The nanobody covered a mostly helical surface of its target, a YtzH-like family protein. Leucines, an alanine and a tyrosine gave this patch some hydrophobic character, with glutamine, arginine and lysine side chains among them.

Target sequence: MGLNRQHQLQLIKDILTDHQLDCCGTVAEYEQVGRVIQLMLAKEDLDADIRQLLTDIYDYSQKGTSVHSIDAHIEAHQSHLSEWVENIPLS

Starting nanobody: EVQLVESGGGLVQPGRSLTLSCAASGFTDSIDVMGWYRQAPGKQRELVAAIVSGETYYADSVKGRFTISRDNAKNSIYLQMNSLRPEDTALYYCAALRVRTNRFYWGQGTQVTVSS

Predicted complex (target, then binder):
């Protein structure tokens, strides 16, 4: 695929930033984040800290595909979203 | 916890085909990615093909020649390798990734040698 590591991290950051700021999301966005993380973890040998960060975001995203209210899920994770967005390692 | 067994490797002439098989057993619940990797002599292991949430991924070097498929009933994945080239010579590994625990499970590998 044509996406490199930085594009994949930027995509994740953009989606999570939109959740944090707009408190809105879709199942499709959660599924997209999940797929990107799965592929990143399969393709690259990432540092342990980055792997853990992506794993935590993955768990949030997978739960988001099956919750009653995506808005409530986002609200419950505001502090996590803030921390994750800040810690995504973009150059 | 997860065991993977590869088969189907061998010596073939350039331009020929091989099919690799990988059977998974053990606690295969919540496996997120299954895929094929290869390591040629003196090179780092690379992802060749994977199934990610029902979608397929291929490395550029094999795209159009290799096809990954899955048989859920047999808990197996396959790699159909067509138009084989000498640079495809490598030890091929099946692997599974459980993202929640950030853990890879590897088979022992099956050798593919493409030589005239």
């Amino acid at each position: 695929m044509g996406l490199n590591r930085q594009h994949q991290l930027q995509l994740i950051k953009d989606i999570l930033t939109d959740h944090q700021l707009d408190c809105c999301g879709t199942v499709a966005e959660y599924e997209q984040v999940g797929r990107v993380i799965q592929l990143m973890l399969a393709k690259e040998d990432l540092d342990a800290d980055i792997r853990q960060l992506l794993t935590d975001i993955y768990d949030y995203s997978q739960k988001g595909t099956s919750v009653h209210s995506i808005d409530a899920h986002i609200e419950a994770h505001q502090s996590h979203l803030s921390e994750w967005v800040e810690n995504i390692p973009l150059s | 916890e997860v065991q993977l067994v590869e088969s189907g490797g061998g010596l073939v002439q350039p331009g020929r085909s091989l099919t690799l098989s990988c059977a998974a057993s053990g606690f295969t619940d919540s496996i997120d990615v299954m895929g094929w990797y290869r390591q040629a002599p003196g090179k780092q292991r690379e992802l060749v093909a994977a199934i990610v949430s029902g979608e397929t991924y291929y490395a550029d070097s094999v795209k159009g020649r290799f096809t990954i498929s899955r048989d859920n009933a047999k808990n197996s994945i396959y790699l159909q390798m067509n138009s084989l080239r000498p640079e495809d010579t490598a030890l091929y590994y099946c692997a599974a990734l459980r993202v929640r625990t950030n853990r890879f499970y590897w088979g022992q590998g099956t050798q593919v040698t493409v030589s005239s």

Every structure and binding effect here was computed, not measured. Residues are numbered sequentially along each chain, without an antibody scheme. Each design was made from the best one so far, called the parent.

## E55R

Glu55 in the binder's CDR2, which formed a salt bridge with target Arg35, became arginine. No effect on affinity was predicted, and the parent stayed. The new arginine packed against Arg35 despite their like charges, and binder Leu47 lost contact with target Lys43. Tolerance of a charge reversal suggested that the salt bridge had been worth little.

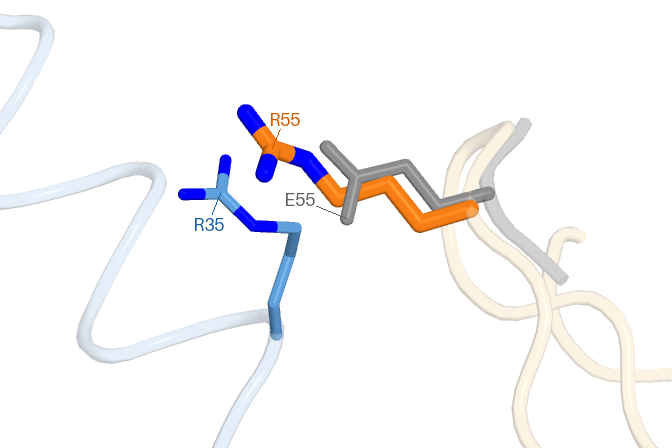
E55R beside target Arg35, with the old side chain gray, the new one orange and the target's residues blue. Each close-up shows one of several predicted models, with close polar atoms joined by dashes; a bond that most other predictions lack is treated as absent in the text.

## Y57L

Leucine replaced Tyr57 of CDR2, whose ring lay against target Leu39 and Lys43. Predicted affinity fell below the parent's. The leucine reached only Leu39, while binder Leu47 and Leu97 came off target Ala42 and binder Val52 off target Arg35. This wider loosening may have mattered more than the missing ring.

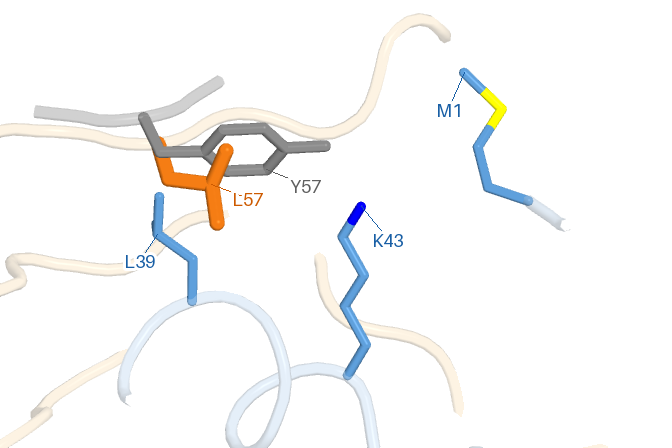
Y57L with target Met1, Leu39 and Lys43.

## Y58W+V99L

The binder's own Tyr58, a CDR2 residue without a stable contact, became tryptophan. Val99 in CDR3, which rested on target Gln38, Leu41 and Tyr58, became leucine. This design was modelled as a far weaker binder than the parent. Leu99 kept the same partners and Trp58 grazed target Met1. Binder Asp32 lost its hydrogen bond to target Tyr58 and traded packing on target Gln38 for a backbone hydrogen bond. This design alone could not apportion the blame.

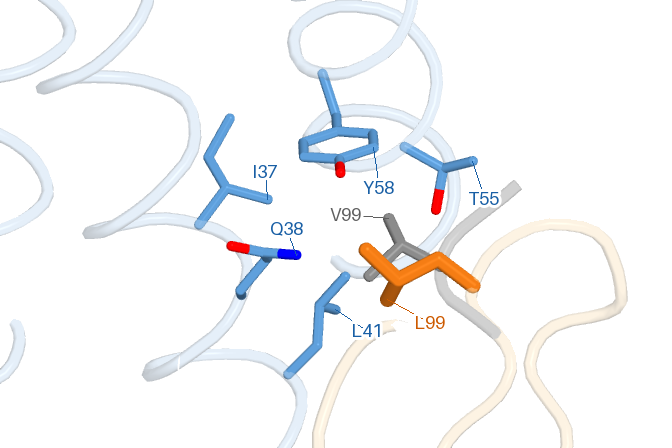
V99L among target Ile37, Gln38, Leu41, Thr55 and Tyr58.

## Y57D

Binder Tyr57, the ring on target Leu39 and Lys43, became aspartate. The expected effect on affinity was negligible, and the edit was not kept. Asp57 hydrogen-bonded to target Asn4, while binder Asp32 and Ser53 lost their respective hydrogen bonds to target Tyr58 and Gln38. The new polar contact may have offset those losses.

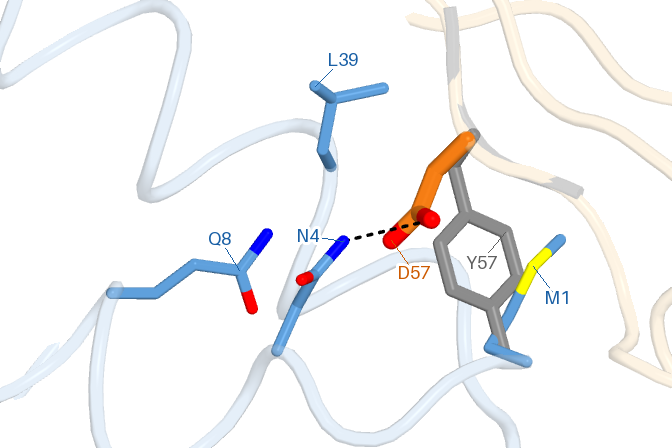
Y57D with target Met1, Asn4, Gln8 and Leu39, the old binder superimposed on the new pose.

## V33N+Y57M

Val33 in CDR1, which touched target Gln38, became asparagine, and binder Tyr57, on target Leu39 and Lys43, became methionine. Computed affinity stood far below the parent's. The nanobody could not be placed reliably, leaving no contacts to explain the loss or separate the edits.

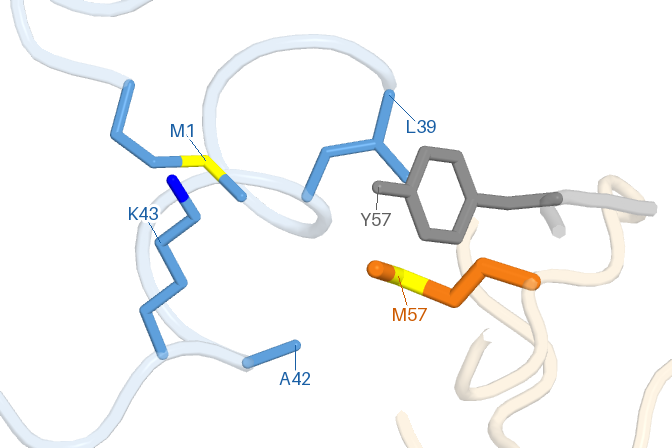
Y57M with target Met1, Leu39, Ala42 and Lys43.

## R100K+N102L

In CDR3, Arg100, which brushed target Thr55, became lysine, and Asn102, hydrogen-bonded to target Arg51, became leucine. The design was predicted to bind about as well as the parent, which stayed. Lys100 remained peripheral, Leu102 packed against target Leu41 and Arg51, and binder Leu47 left target Lys43. Nonpolar packing plausibly made up for the lost hydrogen bond.

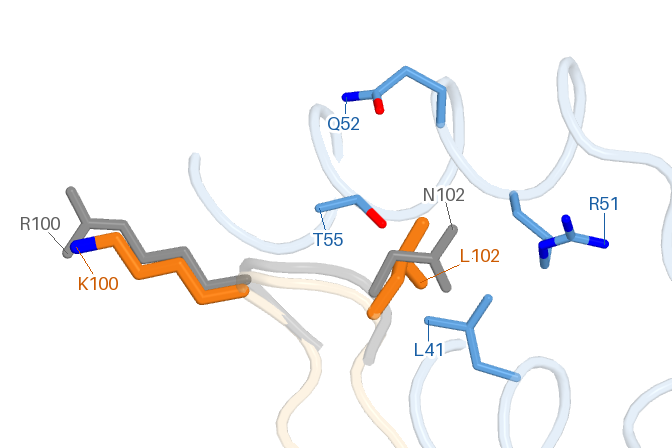
R100K+N102L near target Leu41, Arg51, Gln52 and Thr55.

## S53A

Alanine replaced Ser53 of CDR2, which leaned on target Arg35 and hydrogen-bonded to target Gln38. Essentially no effect on affinity was computed, so serine remained. Ala53 kept the Arg35 contact without the hydrogen bond, implying that the hydroxyl added little. Such bonds often only repay the cost of stripping water from their partners.

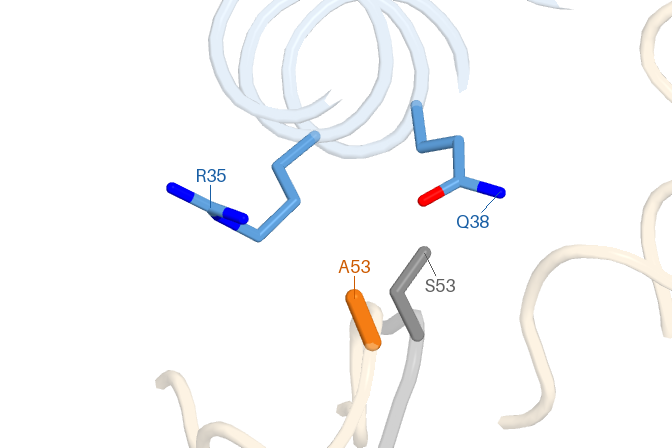
S53A beside target Arg35 and Gln38.

## V99Y

Binder Val99, seated against target Gln38, Leu41 and Tyr58, became tyrosine. Predicted affinity dropped far below the parent's. No trustworthy binding orientation emerged, so the reason is uncertain, but a phenol ring may have been too large for the space valine occupied.

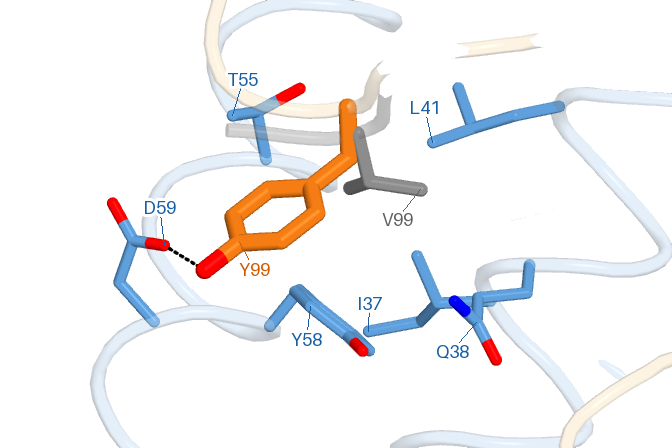
V99Y among target Gln38, Leu41, Thr55 and Tyr58.

## E55G

Binder Glu55, the salt-bridge partner of target Arg35, became glycine. This design was predicted to be a stronger binder and became the parent. Gly55 made no lasting contact itself. Binder Ser53 gained a backbone hydrogen bond to target Gln38 and stopped packing on Arg35, and binder Leu97 left target Ala42. Since glutamate and arginine had fared alike, charge was probably not the issue. Glycine allows backbone angles that other residues resist, and may have let CDR2 settle against the helix.

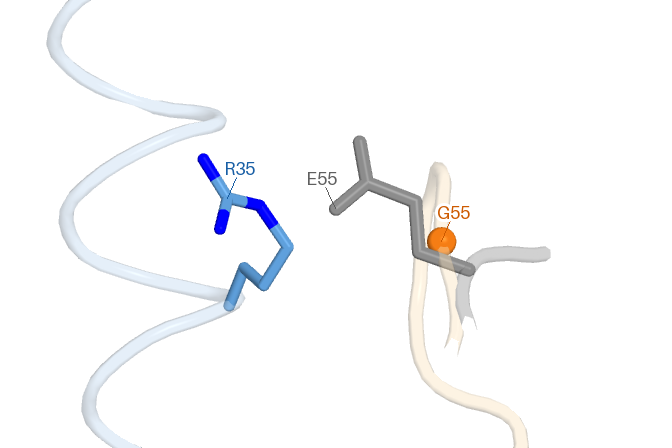
E55G beside target Arg35.

## V99Y in the Gly55 background

Tyrosine replaced binder Val99, which in this parent touched target Leu41 and Tyr58. The predicted effect on affinity was severely detrimental. Once more the complex could not be modelled with confidence, so the change in CDR2 had apparently made no room for a ring in CDR3.

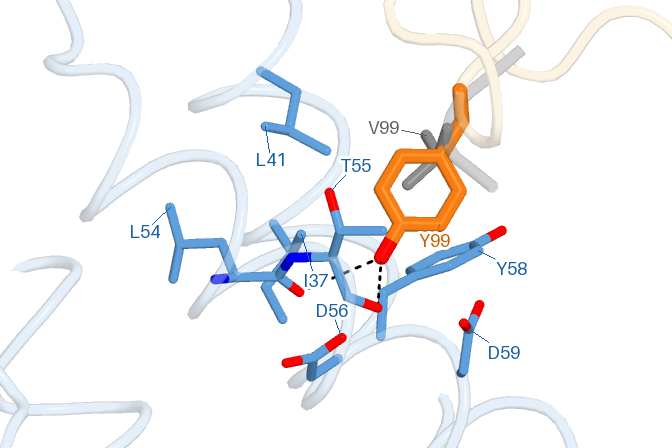
V99Y with target Ile37, Leu41, Thr55 and Tyr58.

## D32Q+F104K

Asp32 in CDR1, which packed against target Gln38 and Tyr58 and hydrogen-bonded to the latter, became glutamine. Phe104 in CDR3, lying on target Ala42 and Glu44, became lysine. Modelled affinity stood below the parent's. Gln32 only skimmed Gln38, whereas Lys104 packed on Ala42 and hydrogen-bonded to its backbone. Binder Leu97 regained Ala42, but target Glu44 lost its salt bridge to framework Arg45 and its packing with framework Trp106. Either edit could have been responsible.

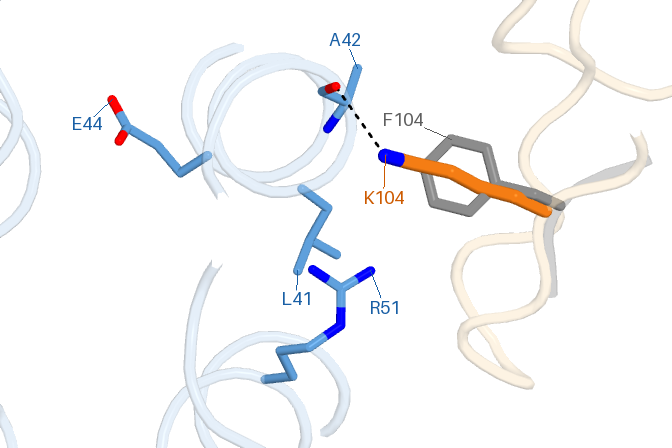
F104K with target Leu41, Ala42, Glu44 and Arg51.

## S53T+L97F

Binder Ser53, hydrogen-bonded to target Gln38 through both backbone and side chain, became threonine, and Leu97 in CDR3, on target Leu41, became phenylalanine. The result was a weaker predicted binder than the parent. Both new residues kept the old contacts, although binder Asp32 stopped packing against target Tyr58. Added bulk may have shifted the fit, but the contacts explained little.

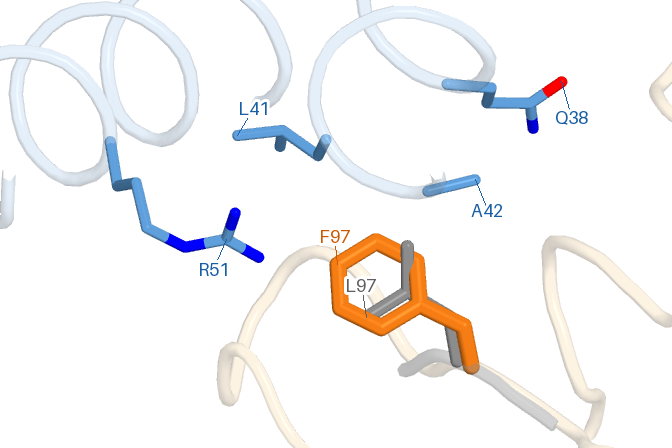
L97F with target Gln38, Leu41, Ala42 and Arg51.

## T28I

Thr28 in CDR1, which had no persistent contact with the target, became isoleucine. No effect on affinity was expected, and the parent was retained. Ile28 found no partner either, presumably lying too far out for its hydrophobicity to count.

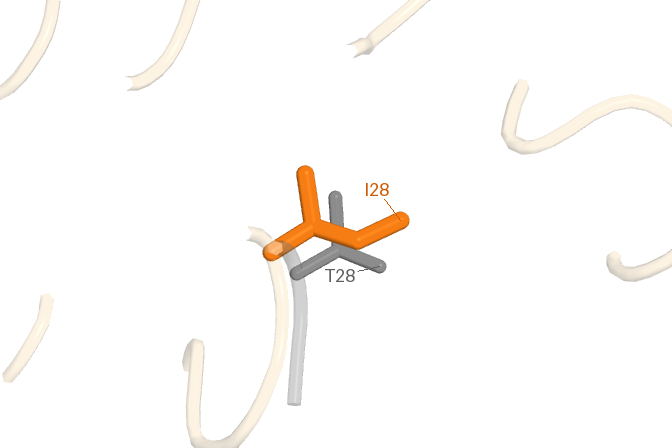
T28I, with no target residue near enough to be drawn.

## V99L

Binder Val99, against target Leu41 and Tyr58, became leucine, this time alone. Computed affinity lay far below the parent's. Leu99 touched both residues and target Gln38 too, while binder Asp32 lost its packing on Gln38. These contacts hardly explained so large a loss. Leucine branches one carbon farther out than valine, and that shape may have fitted poorly. This edit could also have accounted for the outcome of Y58W+V99L.

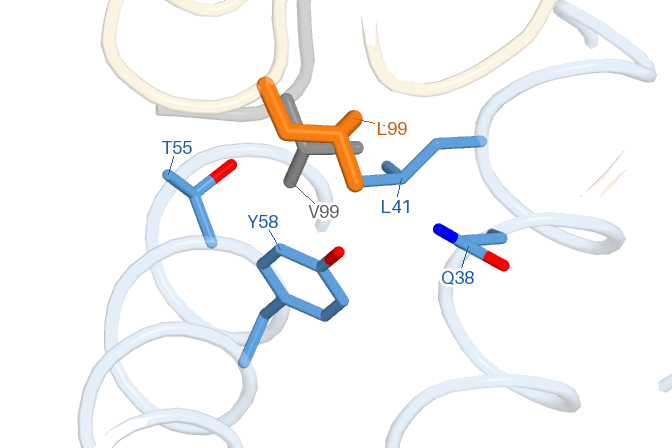
V99L among target Gln38, Leu41, Thr55 and Tyr58.

## N102Q

Binder Asn102, which both packed against and hydrogen-bonded to target Arg51, became glutamine. The design was modelled as a stronger binder and took over as parent. Gln102 lay along target Arg51 and Thr55 and moved its hydrogen bond to target Gln52. The extra methylene probably let it broaden its packing while keeping a polar bond, a combination leucine could not offer.

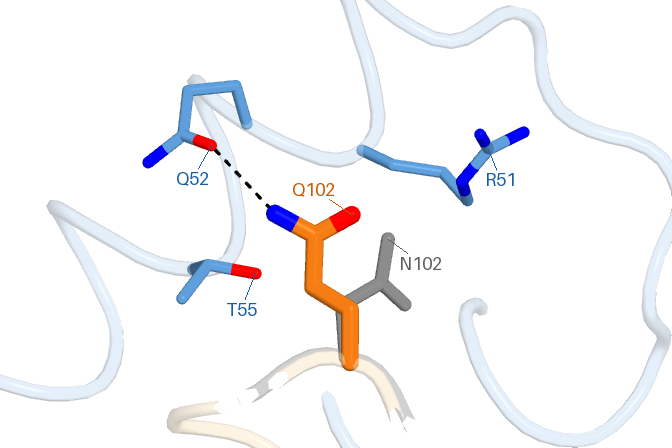
N102Q with target Arg51, Gln52 and Thr55.

## T56P+V99I

Thr56 in CDR2, without a stable contact, became proline, and binder Val99, now on target Leu41, Thr55 and Tyr58, became isoleucine. The predicted effect on affinity was beneficial, and both edits were carried forward. Ile99 kept those partners and added target Gln38, on which binder Asp32 no longer packed. Pro56 only grazed target Arg35, but binder Ser53 and Gly55 gained backbone hydrogen bonds to it. Proline may have stiffened the loop, and isoleucine may have filled space while keeping valine's beta branch. Neither was tested alone.

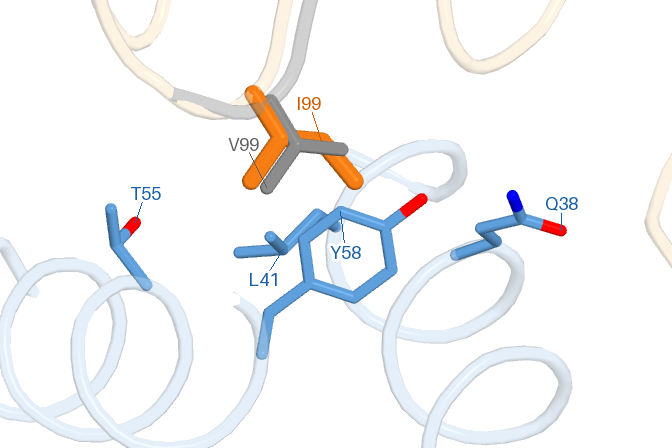
V99I among target Gln38, Leu41, Thr55 and Tyr58.

## I99Y+F104M

Binder Ile99, against target Gln38, Leu41, Thr55 and Tyr58, became tyrosine, and binder Phe104, on target Ala42 and Glu44, became methionine. Predicted affinity stood far below the parent's. Tyr99 kept all but Gln38, and Met104 held no stable contact. Binder Asp32 lost target Tyr58 and binder Arg45 its salt bridge to Glu44, while new contacts formed with target Lys43 and Glu31. Earlier designs made tyrosine the likelier culprit, though methionine may have contributed.

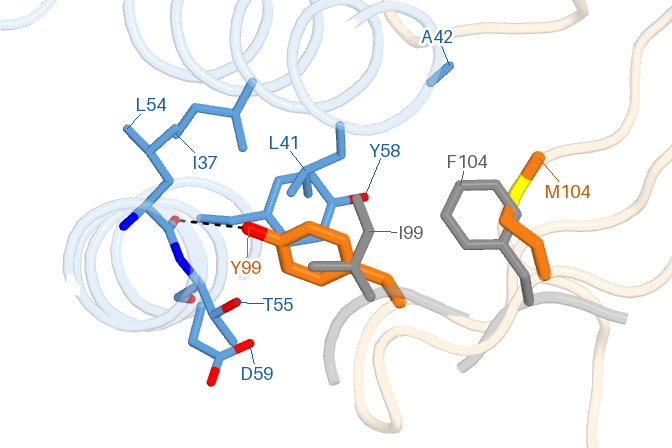
I99Y+F104M with target Leu41, Ala42, Thr55 and Tyr58.

## Y57E

Glutamate replaced binder Tyr57, which now lay against target Met1, Leu39 and Lys43. The design was computed to be about as effective a binder as the parent and was not adopted. Glu57 touched only Leu39, and binder Gly55 lost its backbone hydrogen bond to target Arg35. With both acids tolerated and leucine not, this position seemed to prefer some polarity, perhaps because of the basic target residues nearby.

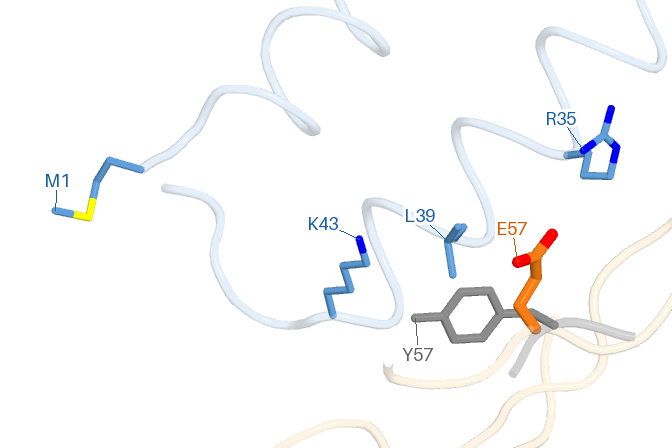
Y57E with target Met1, Arg35, Leu39 and Lys43.

## V52H+I99T

Val52 in CDR2, nestled against target Arg35, Gln38 and Leu39, became histidine. Binder Ile99, on target Gln38, Leu41, Thr55 and Tyr58, became threonine. The expected effect on affinity was strongly detrimental, and no dependable arrangement of the complex was found. Both edits put polar groups where hydrocarbon had packed, which was probably costly, but their shares could not be separated.

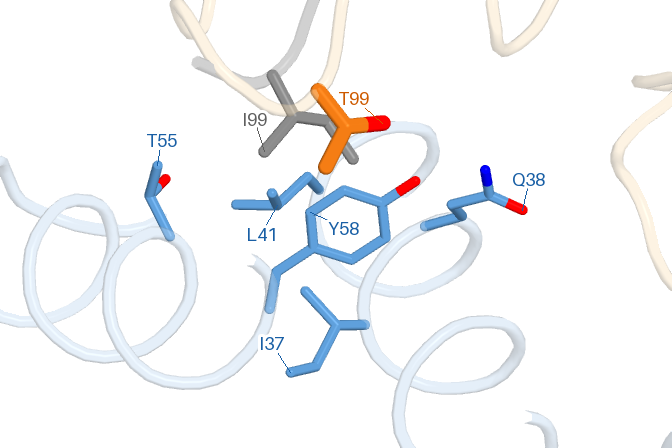
I99T among target Ile37, Gln38, Leu41, Thr55 and Tyr58.

## What this target wants

The best design carried E55G+T56P+V99I+N102Q. It was predicted to bind far better than the starting nanobody, through a confidently modelled interface.

Final sequence: EVQLVESGGGLVQPGRSLTLSCAASGFTDSIDVMGWYRQAPGKQRELVAAIVSGGPYYADSVKGRFTISRDNAKNSIYLQMNSLRPEDTALYYCAALRIRTQRFYWGQGTQVTVSS

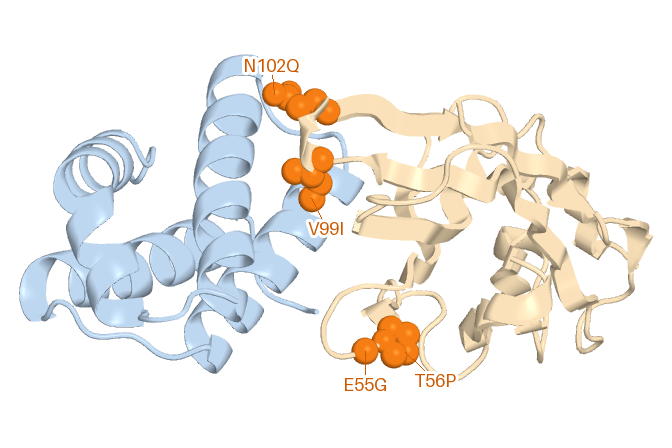
The final complex, with the target pale blue, the binder pale orange and the side chains that differ from the start as orange spheres.

The predictions were most exacting at binder position 99, against target Gln38, Leu41, Thr55 and Tyr58. They favored a beta-branched hydrophobic residue, either valine or, alongside Pro56, isoleucine. At binder position 102 they favored glutamine, long enough to pack on target Arg51 and hydrogen-bond to target Gln52.

In CDR2, backbone fit appeared to matter more than charge pairing. The favored loop had Gly55 and Pro56, with Val52 packed against the helix and backbone hydrogen bonds to target Arg35 and Gln38. Binder position 53 tolerated alanine, and position 57 accepted tyrosine or an acid.

Binder Asp32 on target Tyr58, Val33 on target Gln38, Leu97 on target Leu41 and Phe104 on target Ala42 and Glu44 looked worth preserving, although they, like Val52, were changed only in paired edits. The predictions argued against leucine at binder position 57 and, most strongly, against leucine or tyrosine at 99.